# Reading an antibody interface with MazF, mutation by mutation

The target was MazF from Leptotrichiaceae, and the binder was an antibody Fv.

Target sequence: MSYKKYEILLINYDPFVGTEITKTRPNIVISSDIYNKLSNQLIAAPITSVHRQWGTRIDIDTKKTKGQIALDQMRSISSVRIVKKLDTLKDEETKKKITETLEIIFE

Starting Fv: VH: QVQLVQSGAEVKKPGASVKVSCKASGYTSPIAFIHWVRQAPGQRLEWMGWIHLNSGATRYSQKFQDRVTITRDTSTTTAYMELSSLRSEDTAVYYCALELHLDDGTIRVIWGQGTMVTVSS VL: DIVMTQSPDSLAVSLGERATINCKSSQSLQIPGMNMNFLAWYQQKPGQPPNLLIYWASDRASGVPDRFSGSGSGTDFTLTISSLQAEDVAVYYCHQNNPSSQTFGGGTKVEIK

Predicted starting complex, target first:
Amino acid sequence: MSYKKYEILLINYDPFVGTEITKTRPNIVISSDIYNKLSNQLIAAPITSVHRQWGTRIDIDTKKTKGQIALDQMRSISSVRIVKKLDTLKDEETKKKITETLEIIFE
Amino acid sequence: QVQLVQSGAEVKKPGASVKVSCKASGYTSPIAFIHWVRQAPGQRLEWMGWIHLNSGATRYSQKFQDRVTITRDTSTTTAYMELSSLRSEDTAVYYCALELHLDDGTIRVIWGQGTMVTVSS
Amino acid sequence: DIVMTQSPDSLAVSLGERATINCKSSQSLQIPGMNMNFLAWYQQKPGQPPNLLIYWASDRASGVPDRFSGSGSGTDFTLTISSLQAEDVAVYYCHQNNPSSQTFGGGTKVEIK
Repeated sequence: MSYKKYEILLINYDPFVGTEITKTRPNIVISSDIYNKLSNQLIAAPITSVHRQWGTRIDIDTKKTKGQIALDQMRSISSVRIVKKLDTLKDEETKKKITETLEIIFE
Repeated sequence: QVQLVQSGAEVKKPGASVKVSCKASGYTSPIAFIHWVRQAPGQRLEWMGWIHLNSGATRYSQKFQDRVTITRDTSTTTAYMELSSLRSEDTAVYYCALELHLDDGTIRVIWGQGTMVTVSS
Repeated sequence: DIVMTQSPDSLAVSLGERATINCKSSQSLQIPGMNMNFLAWYQQKPGQPPNLLIYWASDRASGVPDRFSGSGSGTDFTLTISSLQAEDVAVYYCHQNNPSSQTFGGGTKVEIK
């Protein structure tokens, strides 16, 4: 029923309902399981193939994911925009980097 | 247990329309799609479009977008495909397929039995 | 639309031998930022609907024997049957399944030699 923190989802950025899905991008869920359960929206950050050496960018290199989490581009996303579930981030070191970077962003 | 049951075979004249139903039951995934795929005798599979069962979002093949409408009824978990302005080359088996994204990260695709649509004068 | 080209059109293989089917796409099927590709493989026996074998190019679907494996990335993909069994006689299709537009390959008929 609800989406989980650290799920990697394919998100449609185009207008909803009756329109073509023309622009989709992978995003990682950074909002908590409790928030996701109580809301029809998620806070998620896109995963990009464009590399930047910015403090808000976190590299992922796993079997299924090779790119950067762009925490500087995190957004509130309506759950109706979710197209596919791609993966779940399991690497604890990367999860820790995400948490630490979010703390810095919102200090 | 996940089941897909399609409506029965149809015979139509050129210029008519056909509406095929696909009832999906026994699934609980929040990410579920019904795809419509046809196969003319001796030919390859041909994707027509999909509908996201929870959101109602649709996508159509460019080839069929002017003639096909895919809808769903959330109360019965049934999807419908309507193809208008039928021609003899639309004679095919029409399948629905349920794509499910499960919590463990796996994907299941369950196919209906197919619905034969024959277009003849 | 993305054109999917399968080779060969038909293939005769002795029981217990390796069968190899190739699929090429006119555009990359890789998801940017992911090591995942919008590519699936289906088996279809006469008079039956297709049956999913492989998704994300290399992930075996539930209940599919481990003699079936998928490989490749970008534009070039391969389905391998490591030891052909009698029940593997079928037509095999690659399927590019980008949510925006989807296409099937022309199919490869696999027979026992």

Numbering is sequential along each chain. Binder residues carry a VH or VL label, and unlabelled residues belong to the target.

The site centred on the target strand running from V83 to L86. VH approached Y3 and the stretch from V80 to K85, with VH E99 forming a salt bridge to K84. The first CDR loop of VL covered I8, P26 and L86 and hydrogen-bonded to the backbone between T62 and K66.

All structures and binding effects here were computed, and only experiments could confirm them. Each step was compared with the template, meaning the best design up to that point.

## Step 1: VH A57R + VL M36L

VH A57, in CDR-H2, rested against F16, while VL M36, in CDR-L1, lay against K64 and L86. The double mutant came out far behind in the prediction and was dropped. The model could not place it reliably on the target. A long cation may fit poorly beside F16, and leucine lacks methionine's reach, but the two effects could not be separated.

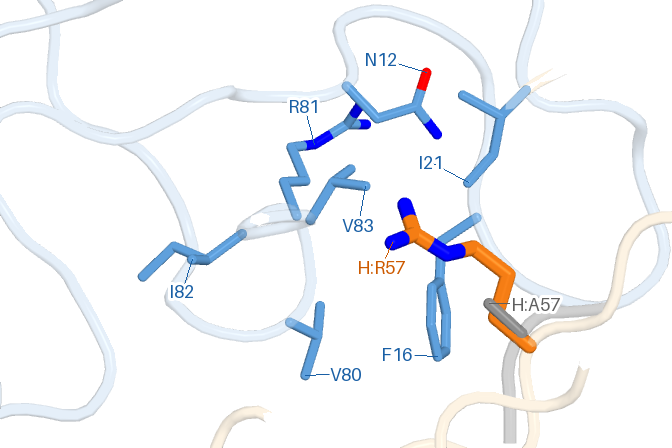
VH A57R overlaid on the template's pose near N12, F16 and V80, with the old side chain gray, the new one orange and target residues blue. Throughout, dashed lines are the polar contacts of just the one model drawn; the description keeps to bonds found in a majority of the models.

## Step 2: VH W50L

VH W50, at the start of CDR-H2, had no consistent contact with the target. Predicted binding was sharply reduced, so the tryptophan stayed. No dependable binding geometry emerged, and lost contacts cannot explain that. The ring may have supported the surrounding loops in a way that leucine could not.

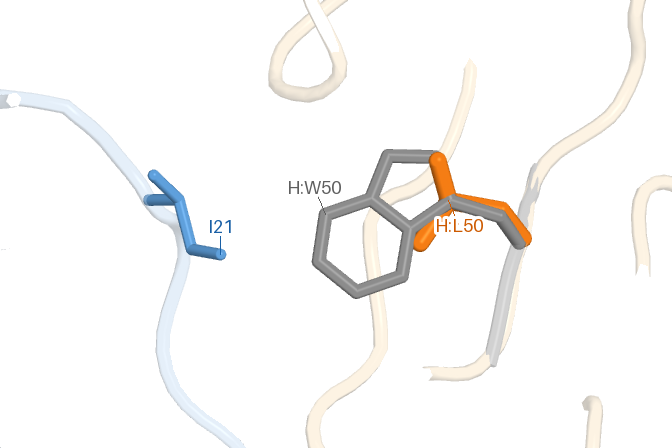
VH W50L overlaid on the template's pose, with target I21.

## Step 3: VH P30T + VL M36L

VH P30, in CDR-H1, sat against Y3, and VL M36 spanned K64 and L86. By the model, this variant was less likely to bind, and it was set aside.

VH T30 only grazed M1, S2 and Y3, while VL L36 kept L86 but lost K64. The Fv shifted: VL I31 left P26 and L86 for L10, and VL G33 lost its backbone hydrogen bond to K66. New contacts with V80 and I21 apparently did not compensate. Either mutation could have caused the shift.

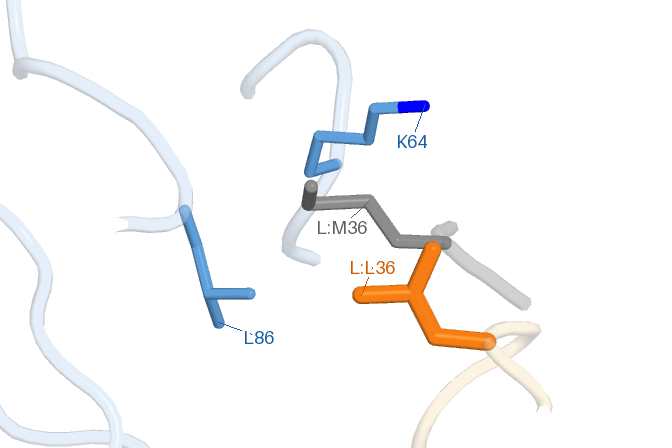
VL M36L beside target K64 and L86.

## Step 4: VL F38L

VL F38, at the end of CDR-L1, touched L10 and K84. The mutant came out ahead in the prediction and became the template. Leucine kept the K84 contact and gave up L10, so added contact was not the explanation. Perhaps the smaller hydrophobic side chain sat more comfortably beside the lysine.

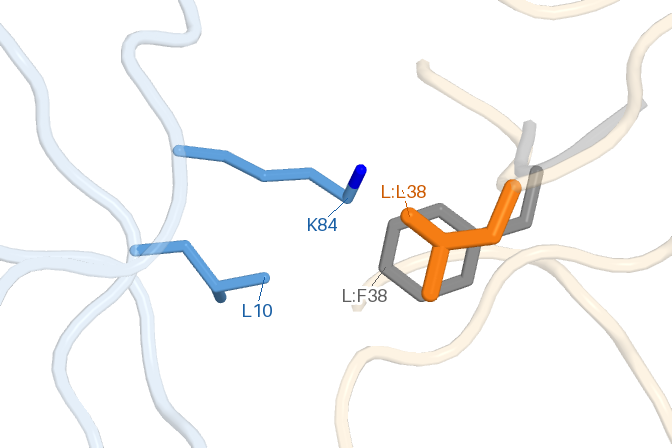
VL F38L with target L10 and K84.

## Step 5: VH T58N + VL P99Y

VH T58, in CDR-H2, made no lasting target contact, whereas VL P99, in CDR-L3, nestled against L10, V83 and K84. The pair was much less likely to bind, by the model, and was discarded. Its position on the target was uncertain. Tyrosine could have crowded the centre of the site or loosened a loop that proline had constrained, although the asparagine may also have contributed.

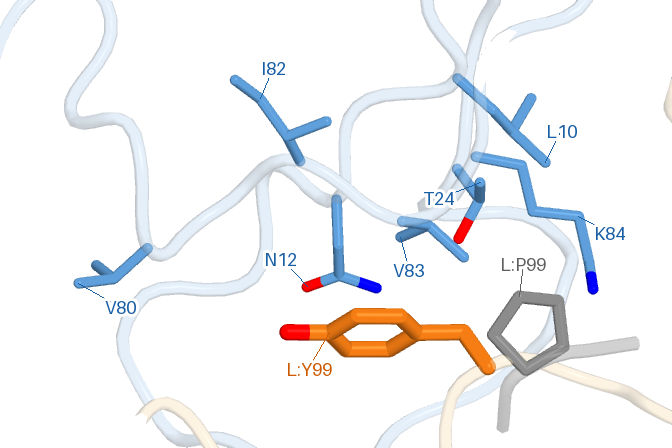
VL P99Y among target residues including L10, V83 and K84.

## Step 6: VH R59K + VL N97Y

VH R59, in CDR-H2, hydrogen-bonded to the backbone of G18, and VL N97, in CDR-L3, brushed K84. Predicted binding was greatly reduced, and neither mutation was kept. The model settled on no clear arrangement. Lysine preserves arginine's charge but not its hydrogen-bonding geometry, and tyrosine adds bulk near K84. Either change might have been responsible.

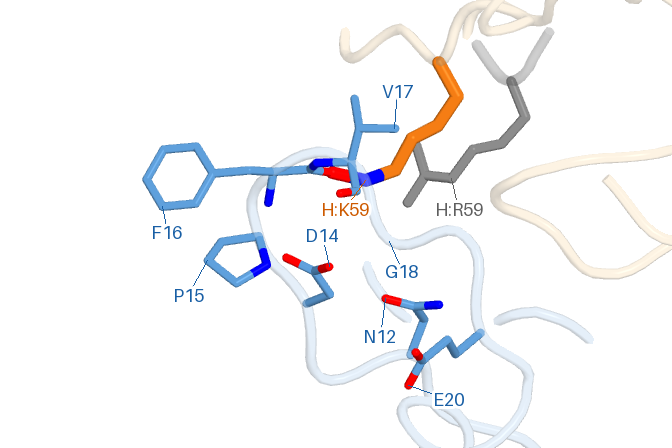
VH R59K beside the target segment containing F16, V17 and G18.

## Step 7: VH A57W

In the current template, VH A57 had no persistent target contact. With tryptophan there, predicted binding was essentially unchanged, and alanine was retained. The ring reached N12, V17 and G18. The position evidently had room for a large side chain, but covering more surface did not by itself bring a gain.

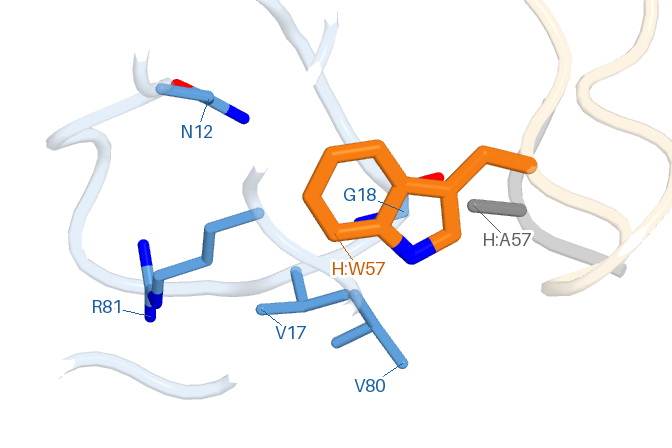
VH A57W with target N12, V17, G18, V80 and R81.

## Step 8: VH I31D

VH I31, in CDR-H1, lay against Y3, I82 and K85. The aspartate variant fell far behind in the prediction and went no further. It could not be docked with confidence. Although a nearby lysine might seem to invite an acid, this spot probably needed nonpolar contact with the tyrosine ring, the isoleucine and the lysine's hydrocarbon stem.

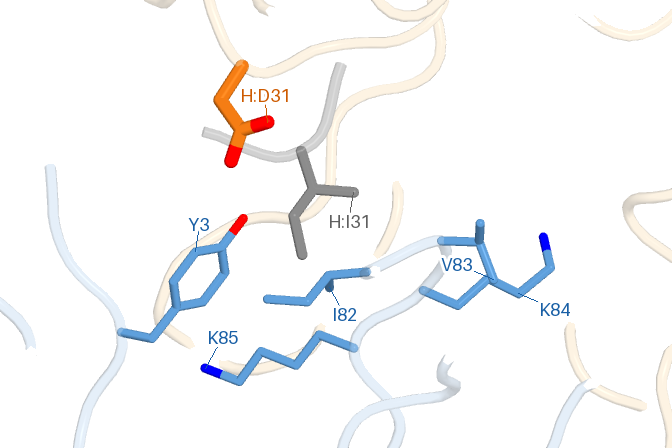
VH I31D overlaid on the template's pose near Y3, I82 and K85.

## Step 9: VL M34E

VL M34, in CDR-L1, fitted among I8, P26, T65 and L86. The model rated the mutant far less likely to bind, so methionine remained. Again, no trustworthy complex was obtained. Glutamate is similar in length to methionine, but burying its charge in this largely hydrophobic pocket would probably cost favourable interactions with water.

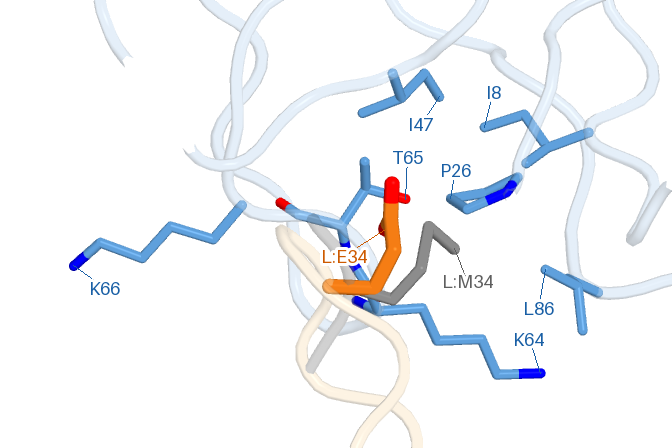
VL M34E overlaid on the template's pose near I8, P26, T65 and L86.

## Step 10: VL G33L

VL G33, also in CDR-L1, made a backbone-to-backbone hydrogen bond with K66. Predicted binding was strongly reduced, and the template stood.

Leucine preserved that bond and added contacts with I47, T48 and S49. However, VL I31 lost P26, VL N35 lost its hydrogen bond to the T62 backbone, and VL P99 lost L10. Accommodating a side chain here seems to have disturbed the wider VL interface.

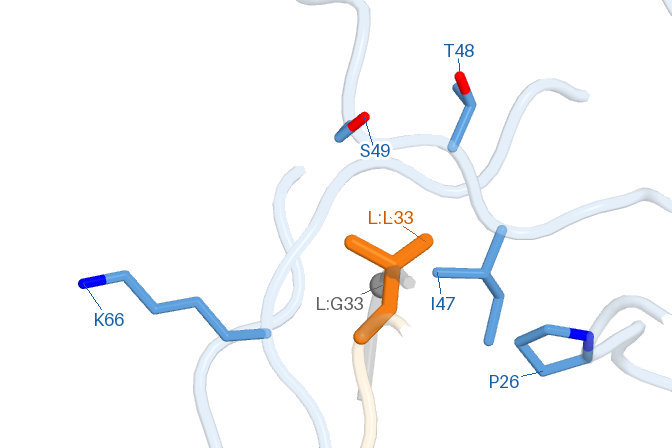
VL G33L with target I47, T48, S49 and K66.

## Step 11: VH A57M + VH G105D

VH A57 had no stable contact, and VH G105, in CDR-H3, only skimmed K85. Together the mutations improved predicted binding, and both entered the template.

VH M57 lay against F16 and V80. VH D105 formed a salt bridge with K85 and hydrogen-bonded to the side chain and backbone of T88, though it also pressed against the like-charged D87. Backbone hydrogen bonds appeared from VH P30 to Y3 and from VH L102 to K85. Methionine plausibly suited its hydrophobic neighbours and aspartate its polar ones, but neither was tested alone.

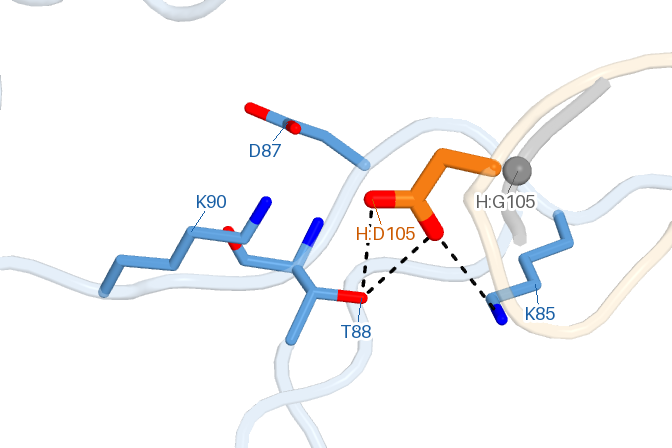
VH G105D with target K85, D87, T88 and K90.

## Step 12: VH T58I

VH T58 now made glancing contact with F16. The mutant came out about level in the prediction and was not adopted. Isoleucine found no regular partner on the target, so its extra hydrophobicity probably had little to act on.

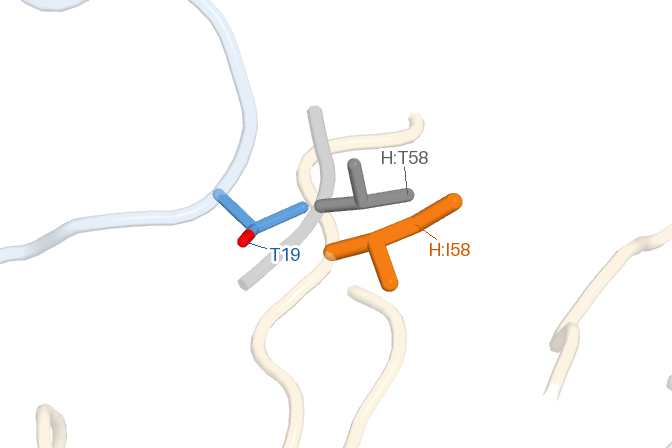
VH T58I with target T19.

## Step 13: VH F33L

VH F33, in CDR-H1, leaned on V83. The leucine variant was more likely to bind, by the model, and took over as the template.

Leucine itself hardly reached V83. Instead, VH H52 gained a hydrogen bond to the I82 backbone and VH M57 gained contact with N12 and V83, while VL W56 lost K84. Removing the ring may have let CDR-H2 settle closer to the target.

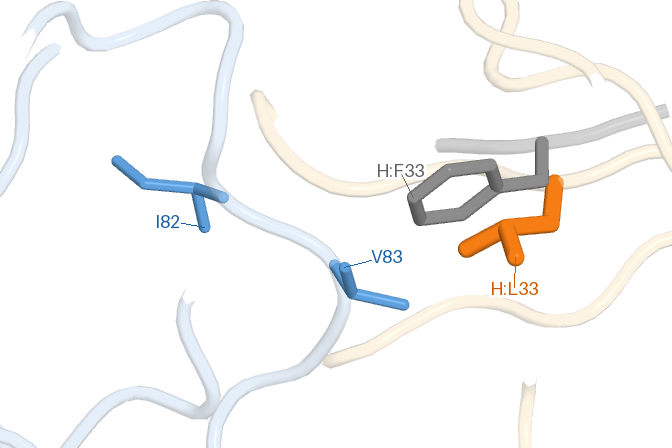
VH F33L beside target I82 and V83.

## Step 14: VH W50M + VH H52M

In this template VH W50 contacted V83, and VH H52 hydrogen-bonded to the I82 backbone. Predicted binding stayed about the same, so the template was kept.

VH M50 just reached I21, while VH M52 took up contact with V83, possibly offsetting the lost interactions. Tryptophan at VH 50 was therefore replaceable in this setting. The contrast with step 2 could reflect methionine's flexibility, the accompanying mutation or the altered template.

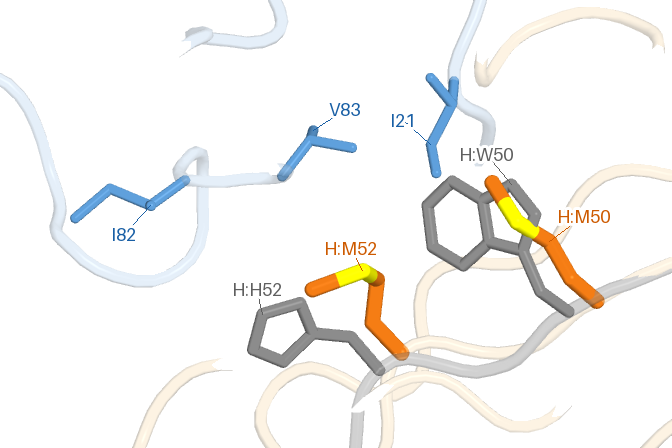
VH W50M + VH H52M with target I21, I82 and V83.

## The resulting design

The best design came from step 13 and carried VH F33L + VH A57M + VH G105D + VL F38L. It came out far ahead of the start in the prediction, with a confidently modelled interface.

Final Fv: VH: QVQLVQSGAEVKKPGASVKVSCKASGYTSPIALIHWVRQAPGQRLEWMGWIHLNSGMTRYSQKFQDRVTITRDTSTTTAYMELSSLRSEDTAVYYCALELHLDDDTIRVIWGQGTMVTVSS VL: DIVMTQSPDSLAVSLGERATINCKSSQSLQIPGMNMNLLAWYQQKPGQPPNLLIYWASDRASGVPDRFSGSGSGTDFTLTISSLQAEDVAVYYCHQNNPSSQTFGGGTKVEIK

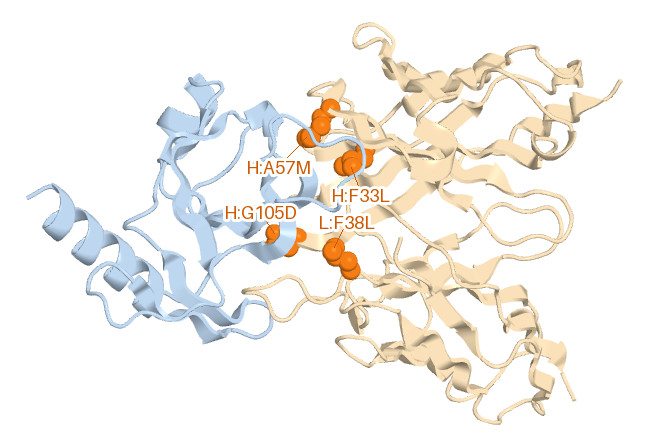
The final complex, with the target pale blue, the binder pale orange and side chains that differ from the start as orange spheres.

## What this target wants from a binder

The predictions favor nonpolar side chains on the target's hydrophobic patches: VH I31 against Y3 and I82, and VL M34 among I8, P26 and L86. They also favor keeping VH P30 by Y3, VL M36 by K64 and L86, and VL P99 by L10, V83 and K84, although these were changed only in pairs. Leucine was preferred to phenylalanine at VH 33 and VL 38, on either side of V83 and K84.

Acids belonged where they could pair with lysine charges. In the final model, VH E99 met K84, VL D59 met K64, and VH D105 met K85 and K90. That last aspartate was favored together with VH M57, which ended up against N12, R81 and V83. Hydrogen bonds to the target backbone completed the interface, from VH H52 to I82, VH H101 and VH L102 to K85, and VL G33 and VL N35 to the T62–K66 stretch.

The predictions argue against acids at VH 31 or VL 34, bulk in place of VL G33, and leucine alone at VH 50. They favor side chains that let neighbouring loops stay well seated, even when those side chains touch less of the target themselves.